# Side-chain replacements in a nanobody against a cysteine-rich CPCC domain-containing protein

The target is a cysteine-rich CPCC domain-containing protein.

Target sequence: MDTLARVRCLCCGFKTLDIPDSLGLCPVCWWQDDGQDDSDADVVRGTVNGELSLAEARNNFQVYGAAHQRFVSHVRKPLAVEV

Starting nanobody, numbered sequentially along the chain: EVQLVESGGGLVQPGGSLRLSCAASGFTISNDLMYWVRQAPGKGLEWVATINGKKGTTYYVDSVKGRFTISRDNAKKSLYLQMNSLRAEDTAVYYCARLREYYGGASNSLEARLYRGQGTLVTVSS

This is the structural model for those sequences.
Amino acid sequence: MDTLARVRCLCCGFKTLDIPDSLGLCPVCWWQDDGQDDSDADVVRGTVNGELSLAEARNNFQVYGAAHQRFVSHVRKPLAVEV
Amino acid sequence: EVQLVESGGGLVQPGGSLRLSCAASGFTISNDLMYWVRQAPGKGLEWVATINGKKGTTYYVDSVKGRFTISRDNAKKSLYLQMNSLRAEDTAVYYCARLREYYGGASNSLEARLYRGQGTLVTVSS
């Protein structure tokens, strides 16, 4: 089986997503792909990620291991192929 | 108020074509991600295509690449899905969709993360 090229989650950096902008939810950090990237990382878009900006989610990942403290029980460690 | 109304579905033979339309109101589609998703009988929602209005990019699930084209018309506030070379496995209710505002929850389901219309049925059968 051929897999699609893996895409890195913009929050945690692991290759957990299949296709850009495809409604991906990262299982490692629980960031939801809403089209936000580095160009507007400080902006709270007010979409599927609620009140999180990408920049805040990145900081939370470093501190809690998840895009927000409320997601800690949902996440898992990255798989070897996702590094 | 946000509204999405899909149309253009119908019965078509394998190999045929249909063009789906989505009338959008209550928001600005020029900067947003818009999606087509579908639900086959007895199945969950499946992502089909994305148009990123800000970046001008489109993406498709592999099973429809080369056959389906997502497009938009900002002046008419409309989203389209051109479906060519239809197959029986494309039979589904098709929805246009956008991300819910201020969702913030932990659900991994597309139903929880999307605002969608009522859908339009596409049946591909000989």
């Amino acid at each position: 089986m051929d897999t699609l090229a893996r895409v890195r989650c913009l929050c945690c950096g692991f290759k957990t997503l299949d296709i850009p902008d495809s409604l991906g939810l990262c299982p490692v950090c629980w960031w939801q792909d809403d089209g936000q990237d580095d160009s507007d990382a400080d902006v709270v878009r007010g979409t599927v990620n609620g009140e999180l900006s990408l920049a805040e989610a990145r900081n939370n990942f470093q501190v809690y291991g998840a895009a927000h403290q409320r997601f800690v029980s949902h996440v898992r460690k990255p798989l070897a192929v996702e590094v | 108020e946000v509204q999405l109304v899909e149309s253009g579905g119908g019965l078509v033979q394998p190999g045929g074509s249909l063009r789906l339309s989505c009338a959008a109101s209550g928001f600005t589609i020029s900067n947003d991600l818009m999606y087509w998703v579908r639900q086959a009988p007895g199945k969950g929602l499946e992502w089909v295509a994305t148009i990123n209005g800000k970046k001008g990019t489109t993406y498709y699930v592999d099973s429809v690449k080369g056959r389906f084209t997502i497009s938009r018309d900002n002046a008419k506030k409309s989203l389209y899905l051109q479906m060519n070379s239809l197959r029986a496995e494309d039979t589904a209710v098709y929805y246009c969709a956008r991300l819910r505002e201020y969702y913030g929850g932990a659900s991994n389901s597309l139903e929880a993360r999307l605002y969608r219309g009522q859908g339009t049925l596409v049946t591909v059968s000989s």

All structures and effects on binding described here are computed, not measured.

## Design 1: A106P

Binder A106, in CDR3, forms a backbone hydrogen bond to target W30 and rests against target F71 and H74. With proline in its place the design ranks worse, and the starting sequence remains the baseline. No reliable binding pose emerges. Proline restricts the backbone and removes its amide hydrogen, which this version of the loop may accommodate poorly.

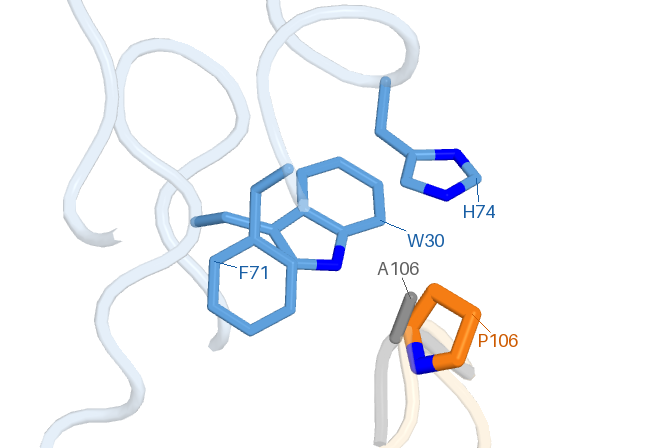
A106P, with the old side chain in gray, the new one in orange, and target W30, F71 and H74 in blue. The close-ups each come from a single predicted structure, whose polar contacts are dashed; the text counts only contacts that most of the models share.

## Design 2: E101D+Y103G

In CDR3, binder E101 grazes target G46 and T47, while Y103 makes a backbone hydrogen bond with target T47 and contacts V48. The calculation strongly disfavors the paired replacement. The binder cannot be placed with confidence, so the effect of the shorter acid cannot be separated from that of the flexible glycine.

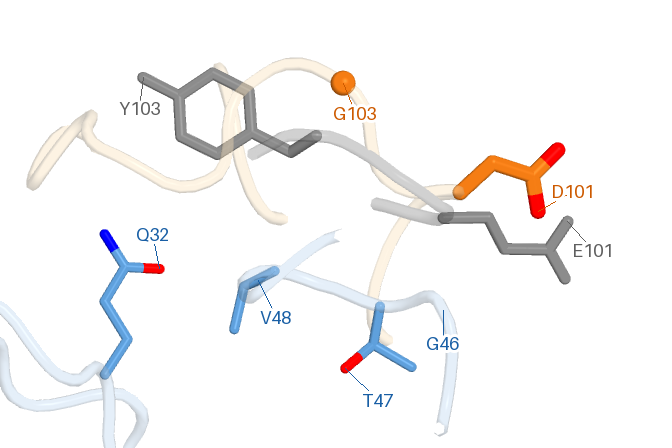
E101D+Y103G beside target Q32, G46, T47 and V48.

## Design 3: A106P+R113I

The proline replacement at binder A106, next to target W30, F71 and H74, is now combined with a second CDR3 change. Binder R113 hydrogen-bonds to the backbone of target L23 and lies against Q32 and V48. The modelled interface improves greatly, and this design becomes the baseline.

P106 sits against target L25, W30 and F71, and I113 against target V48. Among other shifts, binder L99 gains contact with target L23, and binder T50 moves its hydrogen bond from the target D21 backbone to S22. Both new side chains plausibly suit these nonpolar surfaces. Since A106P alone is disfavored, the gain appears to depend on R113I, either by itself or together with the proline.

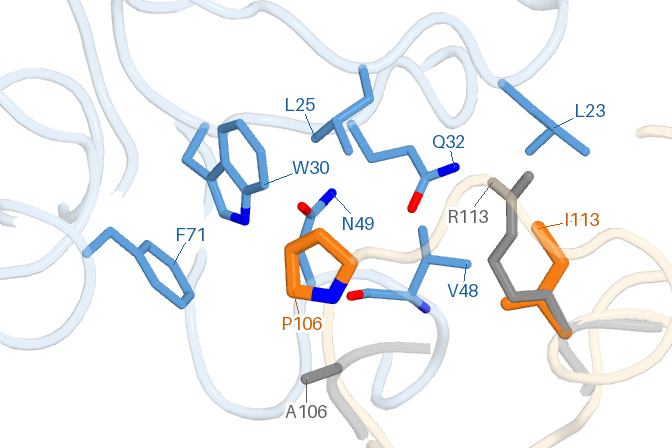
A106P+R113I, with the old binder laid onto the new pose, near target L23, L25, W30, V48 and F71.

## Design 4: K54G+N108D

Binder K54, in CDR2, hydrogen-bonds to target S39, and N108, in CDR3, contacts target L25. Replacing both is predicted to weaken binding. G54 has no stable partner, and D108 only brushes L25. The lost hydrogen bond could be responsible, as could the added negative charge against an acidic target.

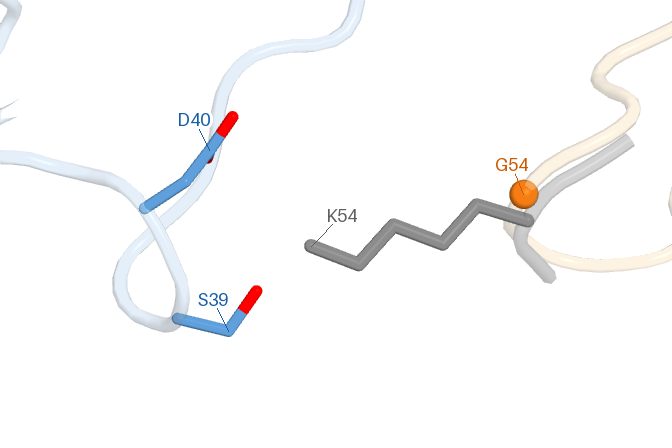
K54G near target S39 and D40.

## Design 5: Y59Q+I113F

The ring of binder Y59, in CDR2, covers target I19, P20 and D21, while binder I113 contacts target V48. This design ranks far worse than the baseline. Q59 keeps I19 and P20 but loses D21, and F113 reaches target Q32 as well as V48. Loss of the flat surface at 59 or excess bulk at 113 may account for the decline.

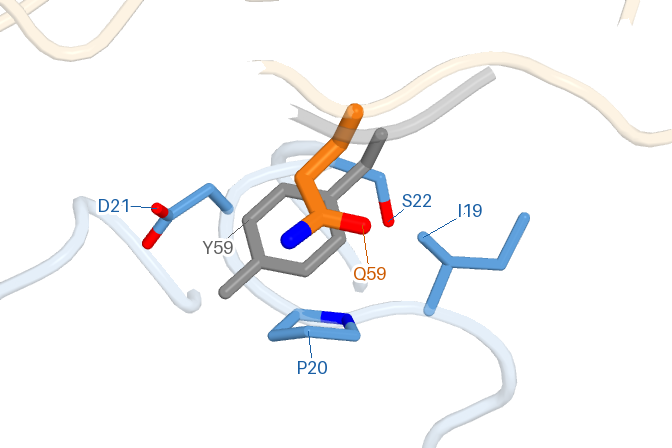
Y59Q against target I19, P20, D21 and S22.

## Design 6: E101L

Leucine replaces binder E101, which has only marginal contact with target G46 and T47. The replacement is predicted to be severely damaging, and no dependable pose is found. Such light contacts do not explain so large an effect; the glutamate may instead help maintain the shape or solvation of CDR3.

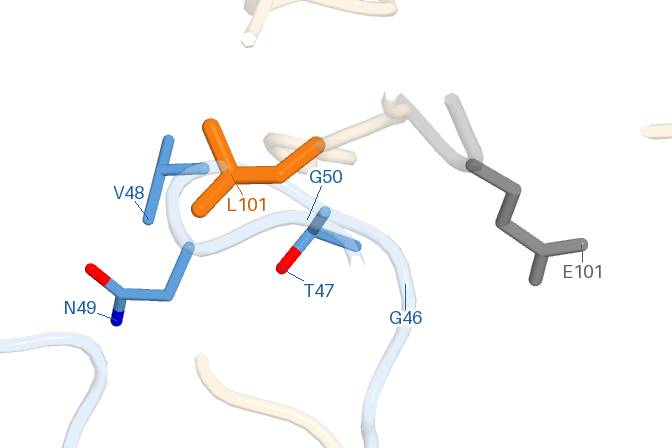
E101L, laid onto the baseline pose, near target G46, T47 and V48.

## Design 7: L33D+R100H

Binder L33, in CDR1, lies against target D34, and R100, in CDR3, skims target G46 and T47. The pair is heavily disfavored by the calculation, which yields no trustworthy complex. An aspartate beside target D34 would be expected to meet charge repulsion, although a contribution from R100H cannot be excluded.

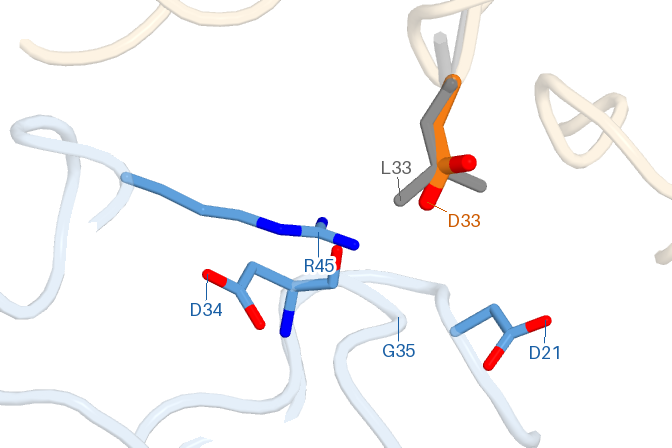
L33D, laid onto the baseline pose, near target D21, D34, G35 and R45.

## Design 8: Y103G

In the current baseline, binder Y103 contacts target G46, G50 and E51. Removing its side chain is predicted to be advantageous, and Y103G joins A106P+R113I in the baseline.

G103 only grazes target T47, so new contacts do not explain the gain. Glycine may let CDR3 settle with less strain. The result casts suspicion on E101D in design 2, though that design also lacks the replacements at 106 and 113.

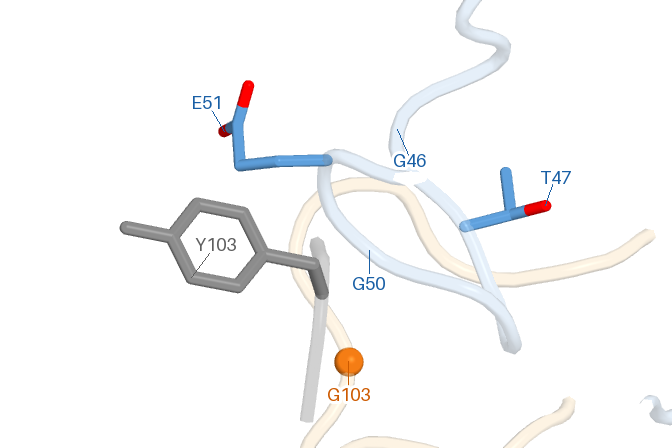
Y103G beside target G46, T47, G50 and E51.

## Design 9: N52Y

Binder N52, in CDR2, forms a hydrogen bond with target D21. With tyrosine here the design ranks far worse, and its binding pose is uncertain. A small amide probably fits beside this aspartate in a way that a bulky aromatic ring cannot reproduce.

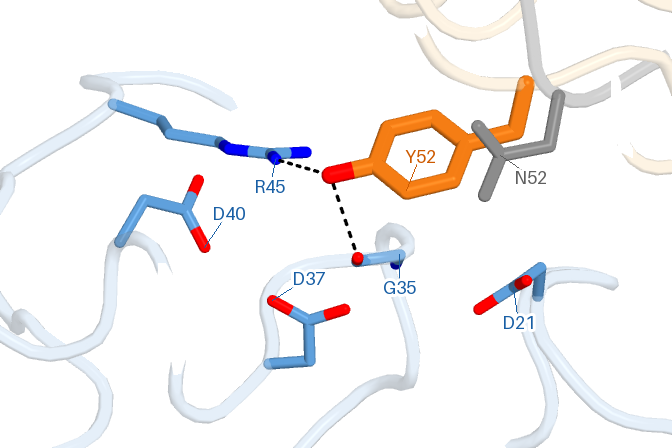
N52Y near target D21, G35, D37, D40 and R45.

## Design 10: P106A+S107P

These replacements move the proline one step along CDR3. Binder P106 rests on target W30 and F71, and the S107 backbone hydrogen-bonds to target Q32. Binding is predicted to weaken sharply. No reliable pose remains to inspect, but alanine offers less surface to the aromatic rings, and proline at 107 could disrupt the backbone bond.

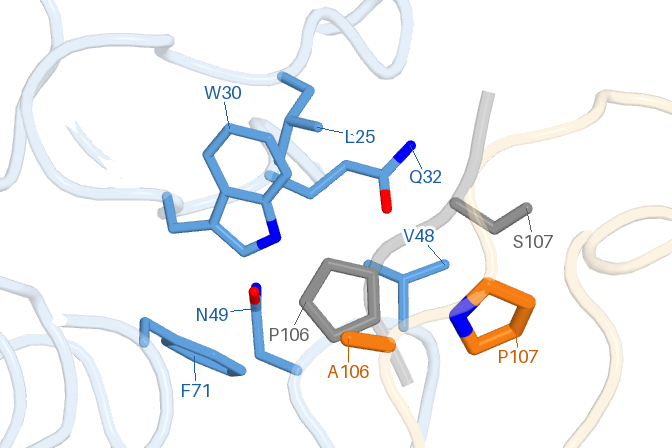
P106A+S107P near target L25, W30, Q32 and F71.

## Design 11: L110I

Binder L110, in CDR3, lightly touches target L23. The calculation disfavors its isomer isoleucine. I110 makes fuller contact with L23 and several other contacts appear, but binder L99 loses target L23 and T47. Closer packing at one position may therefore come at the expense of another.

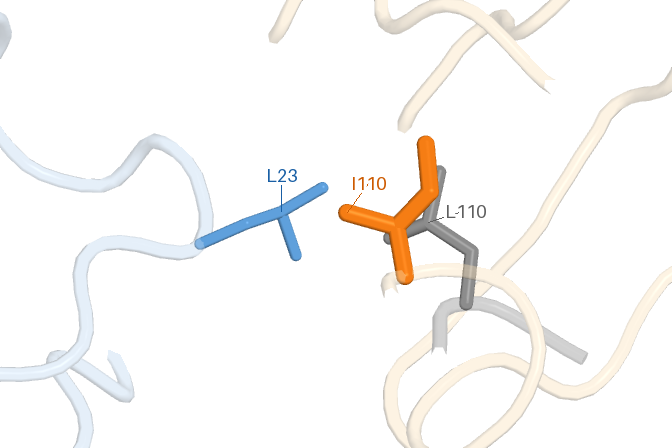
L110I beside target L23.

## Design 12: S107R

Binder S107 reaches target Q32 through a backbone hydrogen bond. On replacement with arginine, the modelled interface deteriorates. The backbone bond persists and the long side chain finds no new partner, while binder N108 loses target L25, suggesting a local disturbance of the loop.

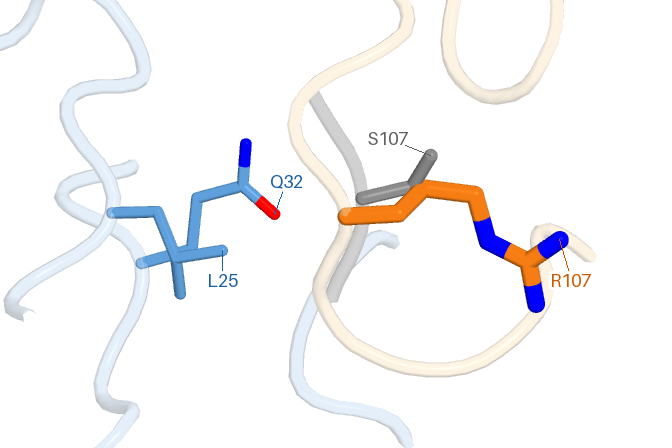
S107R near target L25 and Q32.

## Design 13: Y35N+P106I

Binder Y35, in CDR1, contacts target L23, and P106 contacts target W30 and F71. Together the replacements are predicted to be highly damaging, leaving no well-defined complex. Asparagine offers L23 less nonpolar surface, and isoleucine removes the backbone restraint of proline; either could be the cause.

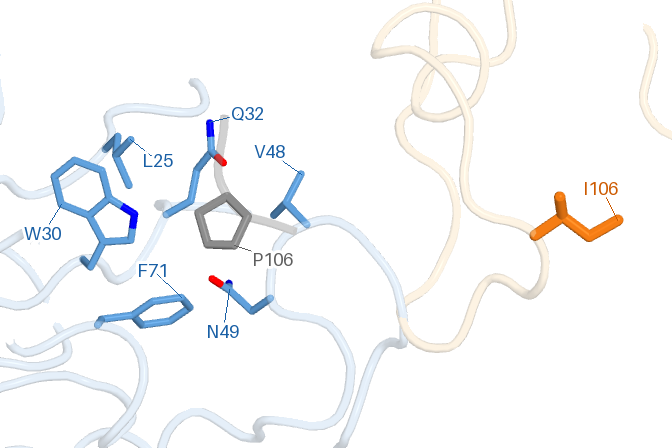
P106I, laid onto the baseline pose, near target L25, W30 and F71.

## Design 14: K55R+P106R

Binder K55, in CDR2, forms salt bridges with target D21 and D37, while P106 lies on target W30 and F71. Arginine at both positions ranks far worse.

R55 retains only the D37 bridge. R106 keeps the aromatic contacts and adds hydrogen bonds to target N49 and the backbones of W30 and V48, but its charge comes close to target R70. Repulsion, the lost bridge or a less rigid loop may outweigh the added bonds.

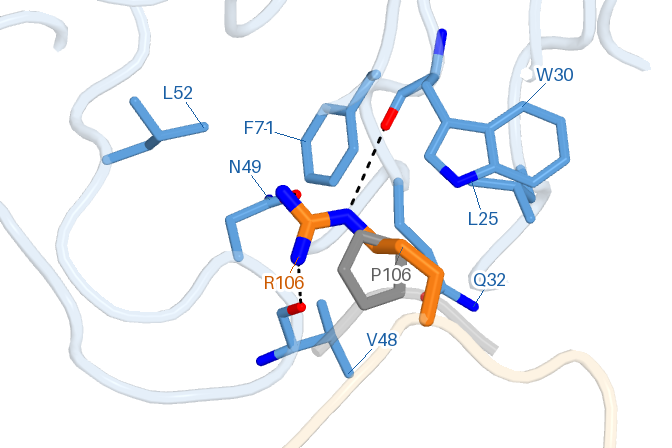
P106R among target L25, W30, V48, N49 and F71.

## Design 15: Y59L+R100Y

Binder Y59 spans target I19, P20 and D21, whereas R100 barely reaches target G46 and T47. The modelled interface deteriorates markedly. L59 loses I19, Y100 makes only glancing contacts, and binder T50 and K54 lose their hydrogen bonds to target S22 and S39. As in design 5, a smaller residue at 59 covers less of the target, but neither design isolates that effect.

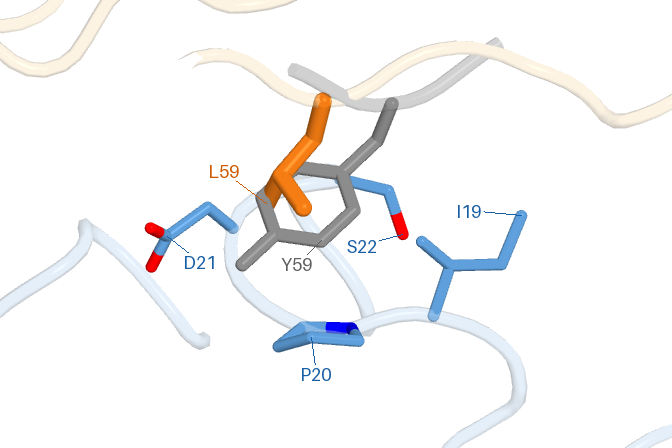
Y59L against target I19, P20, D21 and S22.

## Design 16: K55N

A neutral amide replaces binder K55, the partner of target D21 and D37. This single change is predicted to weaken binding substantially. N55 makes no persistent contact, and the hydrogen bonds to target S22 and S39 also disappear. The result points to a need for a positive charge that can reach both aspartates.

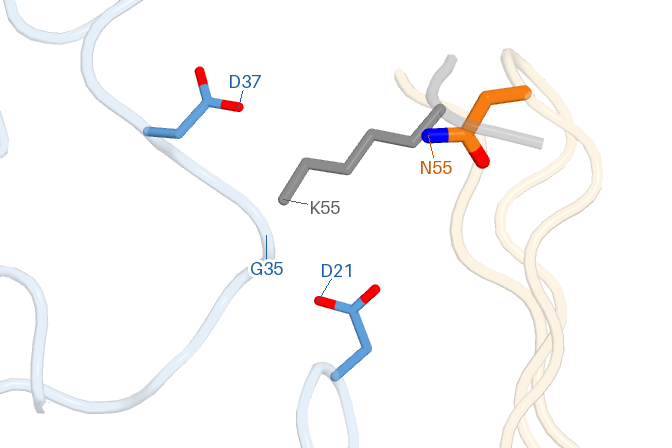
K55N near target D21, G35 and D37.

## Design 17: Y35D+E101Y

Binder Y35 lies against target L23, and E101 sits at the edge of target G46 and T47. The calculation strongly disfavors this combination and gives no reliable pose. A charge beside L23 is probably costly, but other designs that replace E101 also fare badly, so both changes remain suspect.

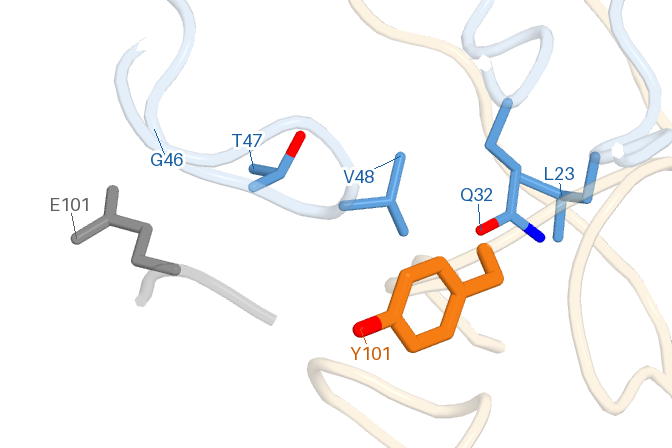
E101Y, laid onto the baseline pose, near target G46, T47 and V48.

## Design 18: L99S+I113L

In CDR3, binder L99 contacts target L23, D34 and T47, and I113 contacts target L23 and V48. The design ranks far worse. S99 retains only T47, whereas L113 keeps both partners and adds target Q32. Lost packing at 99 is the likelier cause, although the two replacements are not separated.

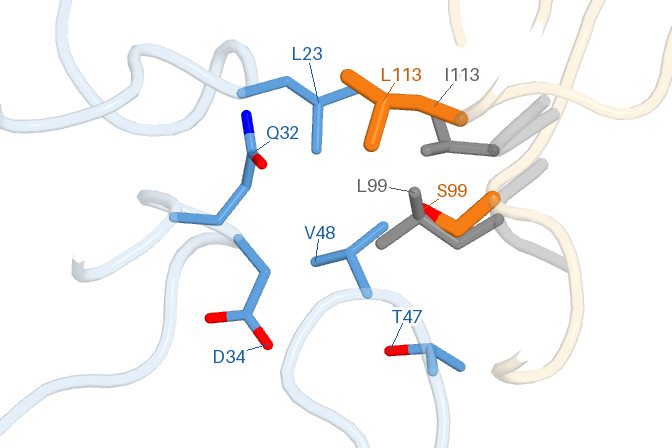
L99S+I113L among target L23, Q32, D34, T47 and V48.

## Design 19: L99I

Isoleucine replaces binder L99, changing the shape of the side chain that meets target L23, D34 and T47. Binding is predicted to weaken. I99 keeps all of these partners and adds target V48, so the contacts do not explain the decline. Branching closer to the backbone may fit this site less well.

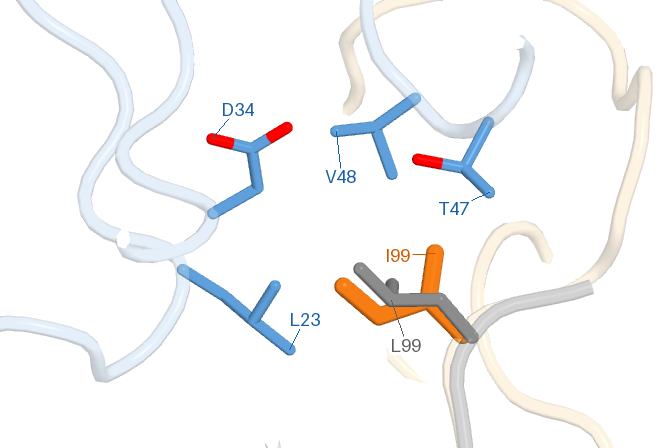
L99I among target L23, D34, T47 and V48.

## Final design and target preferences

The best design is design 8, which carries Y103G+A106P+R113I. It ranks far better than the starting nanobody, and its interface is predicted with confidence.

Final sequence: EVQLVESGGGLVQPGGSLRLSCAASGFTISNDLMYWVRQAPGKGLEWVATINGKKGTTYYVDSVKGRFTISRDNAKKSLYLQMNSLRAEDTAVYYCARLREYGGGPSNSLEAILYRGQGTLVTVSS

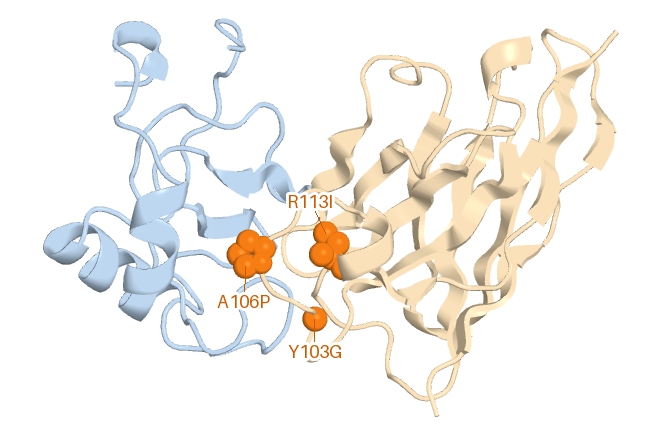
The final complex, with the target in pale blue, the binder in pale orange and the side chains that differ from the start as orange spheres.

Against the target's nonpolar surfaces, the predictions favor hydrophobic side chains of particular shapes. Binder P106 covers target W30 and F71, and I113 covers target L23 and V48, with the proline favored only alongside R113I. Binder Y35, L99 and L114 also surround target L23, and leucine is preferred to isoleucine at both 99 and 110. With P106 and I113 present, glycine is preferred to tyrosine at 103.

Around target D21 and D37, the predictions favor lysine at binder position 55 and a small hydrogen-bonding asparagine at 52. Keeping binder Y59 over target I19, P20 and D21, and K54 at target S39, is also favored, although that evidence comes from paired replacements, as it does for Y35.

The calculations argue against a bulky ring at binder position 52, loss of charge at 55, arginine at 107, and replacement of E101 despite its slight contact. Less directly, they disfavor acids at 33, 35 and 108, a small polar residue at 99, and moving or replacing the proline at 106. Additional contacts alone do not reliably improve predicted binding to this target.